# Reading a minibinder's interface, mutation by mutation

The starting design is a 65-residue minibinder, three helices preceded by a long loop, modelled against a transporter from Pseudomonadota (possibly a single domain of it).

Target: MKISARNVFEGNISAITAGPVSAEVELTTVGGDRIVGTITQASAASLGLAVGKPAVALVKASSVMVMTDGSDVQLSARNCLAGSVKKYVPGPVSAEVVIGLPGGAEIFASITREAAGDLGIKEGLSATAVIKASSVIIGARR

Starting design: SGPWYFALEPGGGGDTIRVIAEFMLEHYPADEVVESLAEQIEDEGVSPEDAEEYMDAFEAAVAAQ

Predicted complex (target, then binder):
């Protein structure tokens, strides 16, 4: 099985919060996962974004941070997707981690080998995928 | 339905285009992806430097298919 270099979340726009320069866009997948991205107001208009519109969110595996131990730490990242490690592929410099979410979706993370070791990454470990809204690439059909 | 269109933010870099191109190539023939992404880059009005970087990254992604 091959670890993907990117994450694809397909669903519908469930919320849009417009600011003066940027917009915060929430996408809800069929499995119920919610992904938040930020884009410029110009991009939101160009894509014709509206609640209910089919949309996709793309996230690079290298943009996914991994947090363990279910801490009570509060983070500014808008996407904290709790799950468990389904697969771990350590390399000499980097390591690939697959986090399974309760709804069945999988998140692919590419982190350093040292970080994976420090976190104790292994199959079955509880882990949270942490993704900044600014790292989410939003797409839609016209 | 038409092709996917993506938010192309200034300073997003060639890695953003590579991710988009790889996704689109899973759904569309390469010639349609080339046309769509070139149109999106032009429509976004990015700087000449950013446009060149985006097209280089895009061409690399298509060639790697």
């Amino acid at each position: 099985m091959k670890i993907s270099a990117r994450n694809v979340f397909e669903g519908n726009i469930s919320a849009i919060t417009a600011g003066p320069v940027s917009a915060e866009v929430e996408l809800t997948t069929v499995g119920g996962d919610r992904i938040v991205g930020t884009i410029t107001q110009a991009s939101a208009a160009s894509l014709g974004l509206a609640v209910g519109k089919p949309a996709v969110a793309l996230v690079k595996a290298s943009s996914v941070m991994v947090m363990t131990d279910g801490s009570d730490v509060q983070l500014s990242a808008r996407n904290c997707l709790a799950g468990s490690v389904k697969k771990y592929v350590p390399g000499p410099v980097s390591a690939e981690v697959v986090i399974g979410l309760p709804g069945g979706a999988e998140i692919f993370a590419s982190i350093t080998r040292e970080a994976a070791g420090d976190l104790g990454i292994k199959e079955g470990l509880s882990a949270t995928a942490v993704i900044k809204a600014s790292s989410v690439i939003i797409g839609a059909r016209r | 339905s038409g092709p996917w269109y993506f938010a192309l933010e200034p300073g997003g870099g060639g890695d953003t285009i590579r991710v988009i191109a790889e996704f689109m190539l899973e759904h569309y023939p390469a010639d349609e992806v080339v046309e769509s992404l070139a149109e999106q880059i032009e429509d976004e009005g990015v700087s000449p430097e950013d446009a060149e970087e985006y097209m280089d990254a895009f061409e690399a992604a298509v060639a790697a298919q």

The binder's opening loop lies along the end of the target chain, where binder Y5 and A7 make backbone hydrogen bonds to target A140 and I138. Its first helix rests on the target's strands, over V8, L58 and I137, while its second reaches target R142.

All structures and binding effects here are computed rather than measured, so they may be mistaken. Each mutant is compared with the working design, the best sequence up to that point.

## 1. A7T, E9F and Y28H

Do A7T, E9F and Y28H together reduce predicted affinity? Yes, they reduce it. Originally, binder A7 and E9 lie against target I39, E9 hydrogen-bonds to target T40 and S43, and Y28 to target R141. The mutant cannot be placed reliably, so no single mutation can be blamed, and all three are dropped.

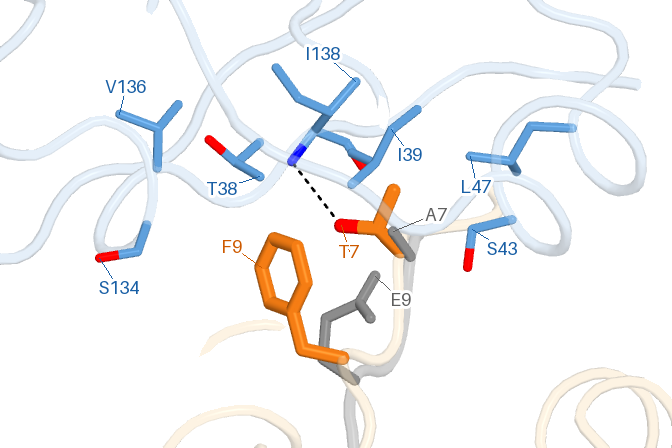
A7T and E9F near target I39, S43 and I138, with old side chains gray, new ones orange and target residues blue. Here and below, any dashes link polar atoms that lie close in one sampled model; some don't hold up in repeat predictions, and the text doesn't count them.

## 2. P3I

Does P3I reduce binding? No, predicted binding holds. Proline and isoleucine both merely brush target A140 and R141, which may be why the swap matters little. Binder E44 gains a hydrogen bond to target S46 without evident benefit, and proline stays.

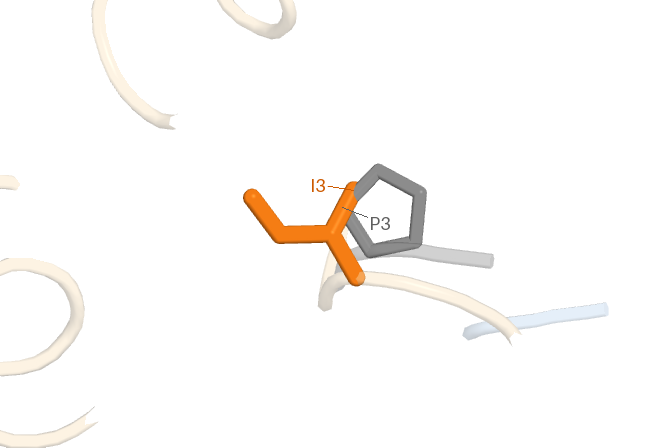
P3I, with no target residue near enough to draw.

## 3. T16D

Is T16D good or bad for binding? Neither, in the prediction. On the first helix, aspartate rests against target I137 just as threonine does. Both side chains are short, and the added charge seems tolerated. The working design keeps threonine.

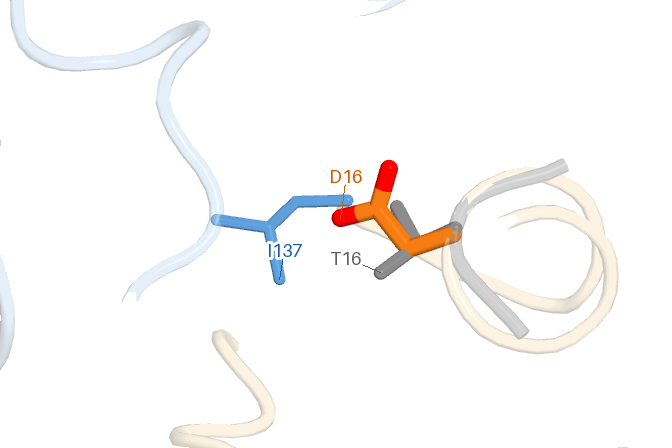
T16D beside target I137.

## 4. E9R

Does E9R make the binder stick better? No, modelled binding stays roughly where it was. This loop residue leaves target I39, T40 and S43, and the longer arginine hydrogen-bonds to the backbone of target S134 and V136 instead. Elsewhere, binder E26 loses its salt bridge to target R6, binder R18 nears the like-charged target K60, and binder E22 gains a hydrogen bond to target S4. Gains and losses plausibly cancel, and E9 stays.

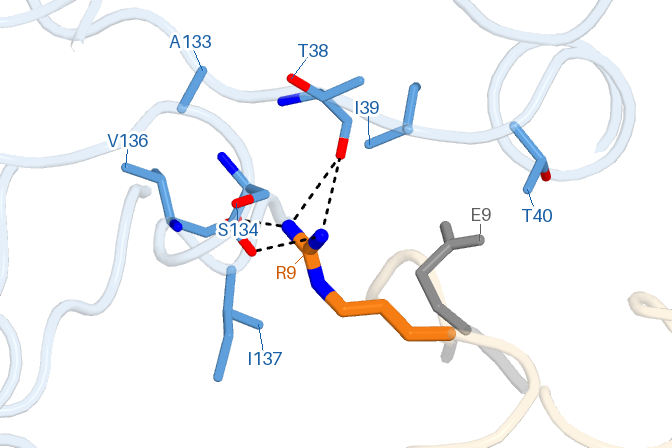
E9R with target I39, T40, S134 and V136.

## 5. E44Q

Does E44Q reduce the binder's affinity? No, it is predicted to raise it. On the second helix, glutamate grazes target S43 and S46, and glutamine adds only a faint contact with target L47. Removing a charge beside this uncharged patch may help, though the contacts offer no clear explanation. E44Q joins the working design.

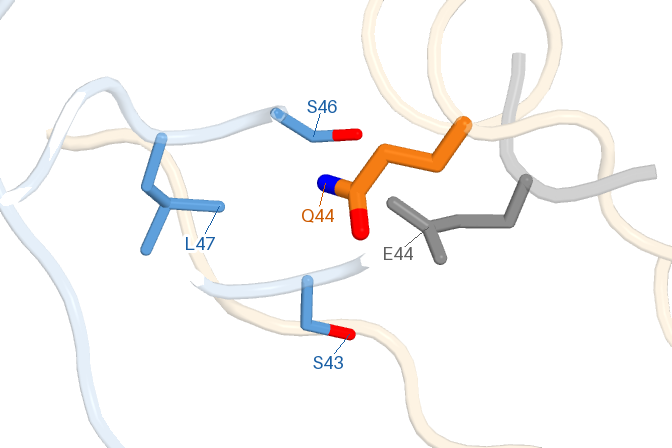
E44Q beside target S43, S46 and L47.

## 6. Y5W

Does Y5W reduce binding? No, it increases predicted binding. Both loop residues make the backbone hydrogen bond to target A140 and lie against target R142. With the partners unchanged, one possibility is that tryptophan's broader ring covers more of the arginine. Y5W is carried forward.

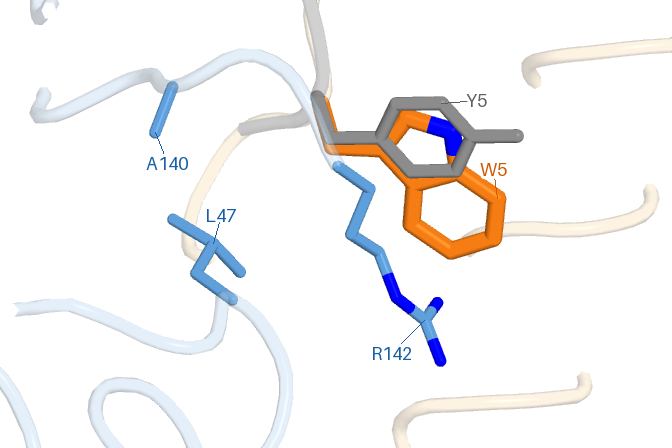
Y5W with target L47, A140 and R142.

## 7. W5V, D15N and E26S

Good or bad for binding: W5V, D15N and E26S together? Bad, the prediction says. Valine keeps tryptophan's partners but offers less surface. On the first helix, serine gives up E26's salt bridge to target R6, while residue 15 only skims target K60 either way. The lost ring and salt bridge are both suspects, but neither is isolated. The set is discarded.

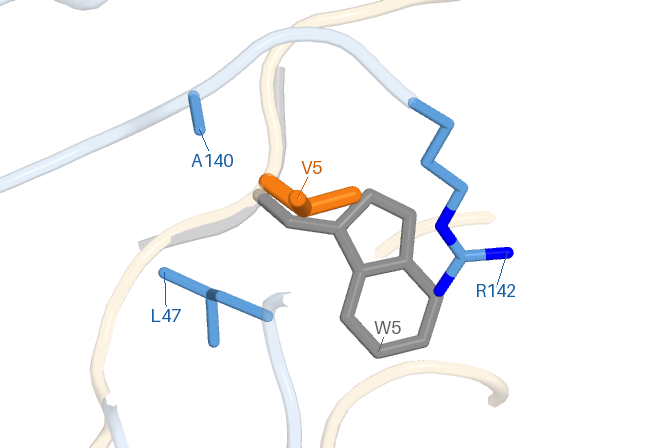
W5V with target L47, A140 and R142.

## 8. F6Q, E22K and E26D

Do F6Q, E22K and E26D make the binder stick better? No, predicted binding is far worse. In the working design, F6 nestles against target V56, L58 and G139, while E22 and E26 both pair with target R6. The mutant has no trustworthy pose. A polar glutamine on a greasy patch, a lysine near arginine and a shorter acid could each contribute, and none is kept.

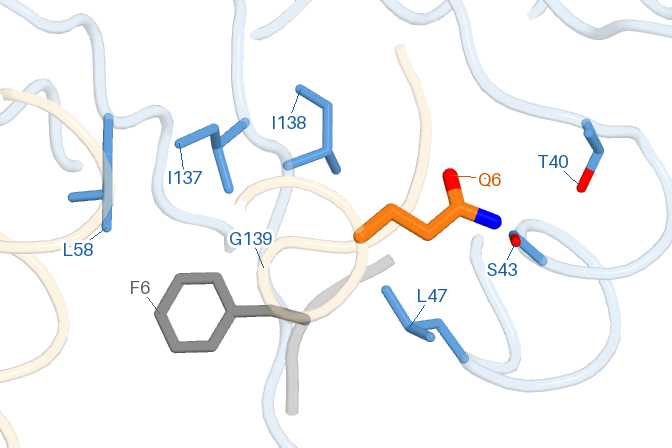
F6Q laid onto the earlier design's pose, near target L58, I137 and G139.

## 9. F6V

Does F6V reduce predicted affinity? Yes, by a lot. Valine still meets target G139 but no longer reaches V56 or L58, and binder V19 also loses target L58. New contacts from binder W5 and Q44 to the target helix do not compensate. Valine is hydrophobic too, so this spot appears to need phenylalanine's size and shape. F6 stays.

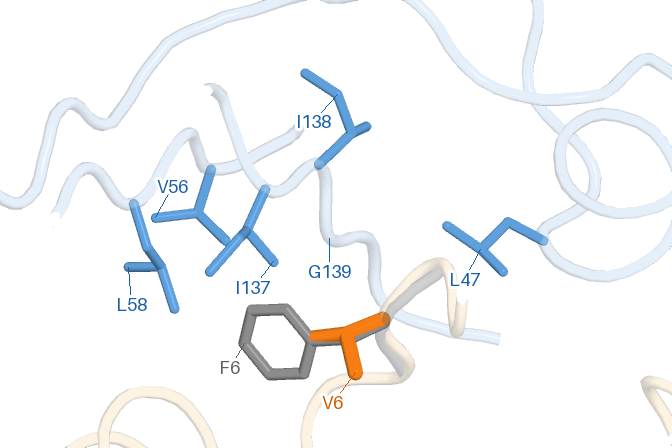
F6V with target V56, L58 and G139.

## 10. P3I

Does P3I reduce binding now that W5 and Q44 are present? No, computed binding holds. Isoleucine adds target R142 to proline's glancing contacts with A140 and R141, but remains peripheral. The working design is unchanged.

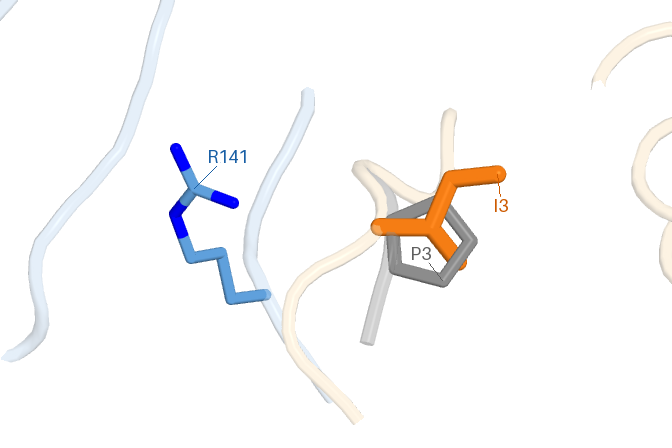
P3I beside target R141.

## 11. P3I, D43E and F58V

Are P3I, D43E and F58V together good or bad for binding? Good, by prediction. On the second helix, E43 keeps aspartate's salt bridge to target R142 but drops its hydrogen bond to target S46. Binder I3 stays at the fringe, and residue 58, on the third helix, has no lasting target contact in either form.

P3I alone is neutral, which points toward the other mutations or the combination, but the contacts do not explain the gain. All three enter the working design.

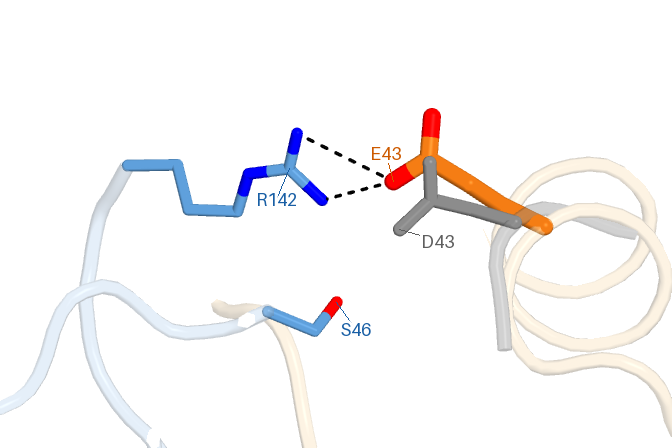
D43E with target S46 and R142.

## 12. L8K

Does L8K make the binder stick better? No, it makes modelled binding worse. Leucine hardly meets target S43, whereas lysine uses its backbone to hydrogen-bond with target T40 and S43. Meanwhile, binder E9 loses its hold on those residues and on target I39. The loop seems to trade one arrangement for a poorer one, so L8 remains.

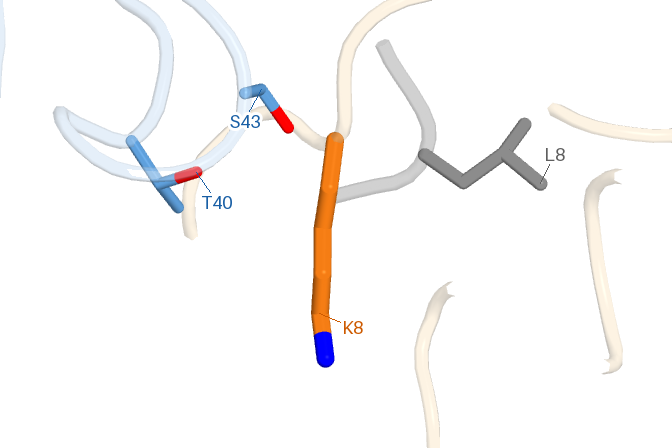
L8K with target T40 and S43.

## 13. A7L

Does A7L reduce the binder's affinity? Yes, it is expected to. Leucine retains alanine's contact with target I39 and backbone bond to I138, and adds packing against target S43, L47 and I138. However, binder E9 loses its hydrogen bond to target S43. The extra bulk may crowd a snug site, a reminder that more contact need not mean a better fit. Alanine stays.

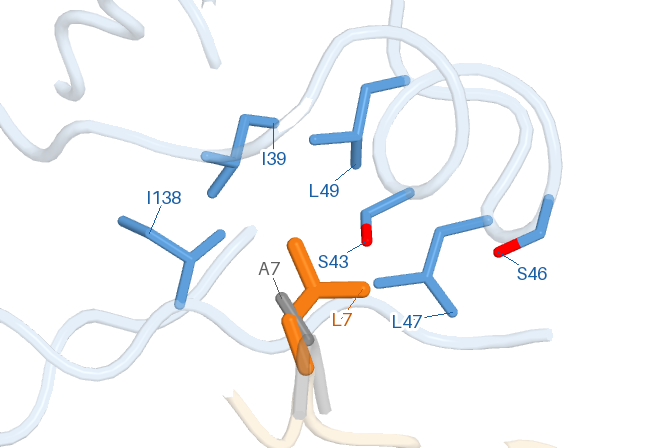
A7L among target I39, S43, L47 and I138.

## 14. W4Q

Does W4Q reduce binding? Yes, predicted binding falls sharply. Tryptophan spreads across target A55, V56 and G139 through R141. Glutamine makes only passing contact with target S46, L47, A140 and R142, and binder Y28 loses its hydrogen bond to target R141. The ring probably anchors the loop in a way a flexible polar side chain cannot. W4 is retained.

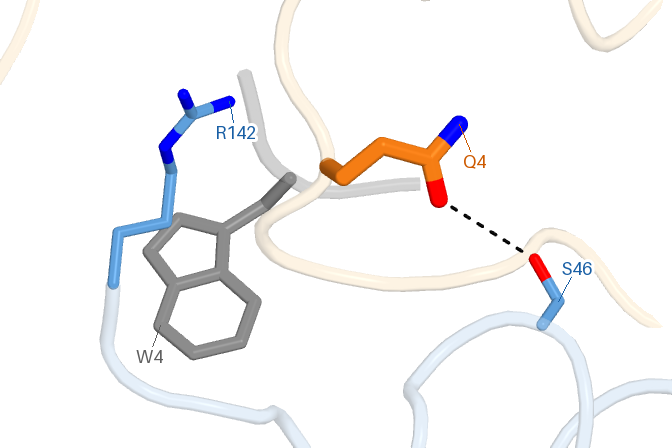
W4Q near target S46 and R142, with the old binder laid onto the new pose.

## 15. T16D

Is T16D good or bad for binding in the current working design? The prediction is neither. Target I137 remains the partner of either side chain, and a salt bridge from binder E22 to target R6 appears without a net gain. Threonine stays.

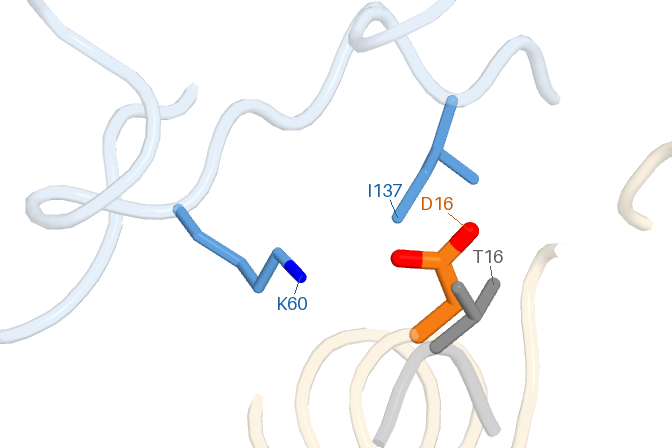
T16D with target K60 and I137.

## 16. W4Y

Does W4Y make the binder stick better? No, predicted binding is about the same, so tryptophan stays. Tyrosine keeps target V56, A140 and R141 while giving up A55 and G139. The bond from binder Y28 to target R141 disappears here too, suggesting that W4Q suffers mainly from the missing aromatic ring.

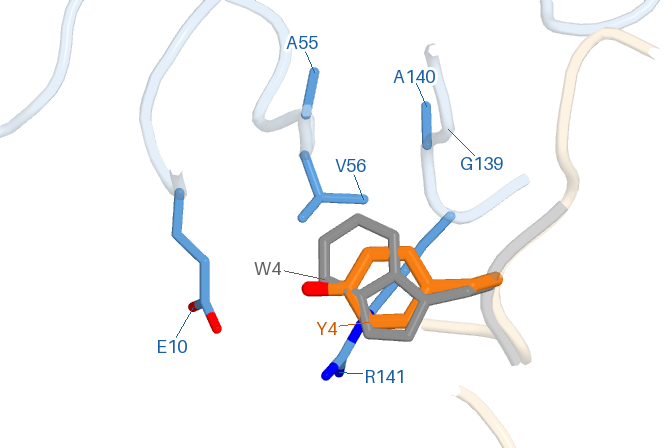
W4Y with target A55, V56, A140 and R141.

## What this target wants

The best design is mutant 11, which carries P3I, Y5W, D43E, E44Q and F58V. It is predicted to bind far better than the start, with a confidently modelled interface.

Final design: SGIWWFALEPGGGGDTIRVIAEFMLEHYPADEVVESLAEQIEEQGVSPEDAEEYMDAVEAAVAAQ

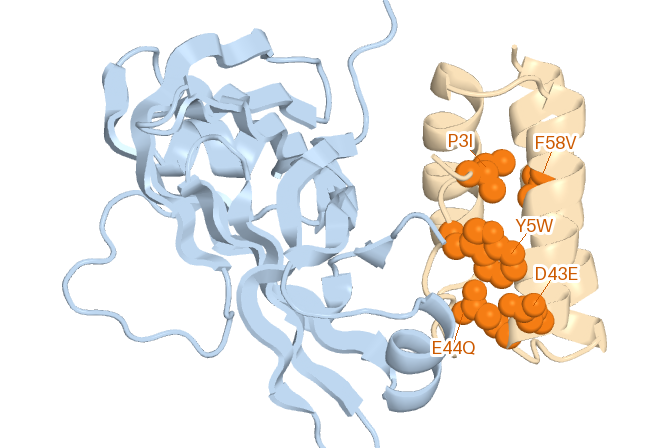
The final complex, with the target pale blue, the binder pale orange and side chains that differ from the start as orange spheres.

The predictions favor a run of aromatic residues in the binder's opening loop: tryptophan or tyrosine at 4, tryptophan at 5 against target R142, and phenylalanine at 6 over target V56 and L58. Backbone hydrogen bonds from positions 5 and 7 align this loop. Alanine is preferred to leucine at 7, and position 9 accepts glutamate or arginine.

On the first helix, hydrophobic V19, I20 and F23 cover the target's strands, although no mutant tests them. Acidic binder residues at 26 and 43 meet target R6 and R142, and neutral glutamine is favored over glutamate at 44. Positions 3 and 16 tolerate the substitutions tried.

Above all, the predictions argue against removing the ring at 4 or 6, and also against adding bulk at 7 or placing lysine at 8.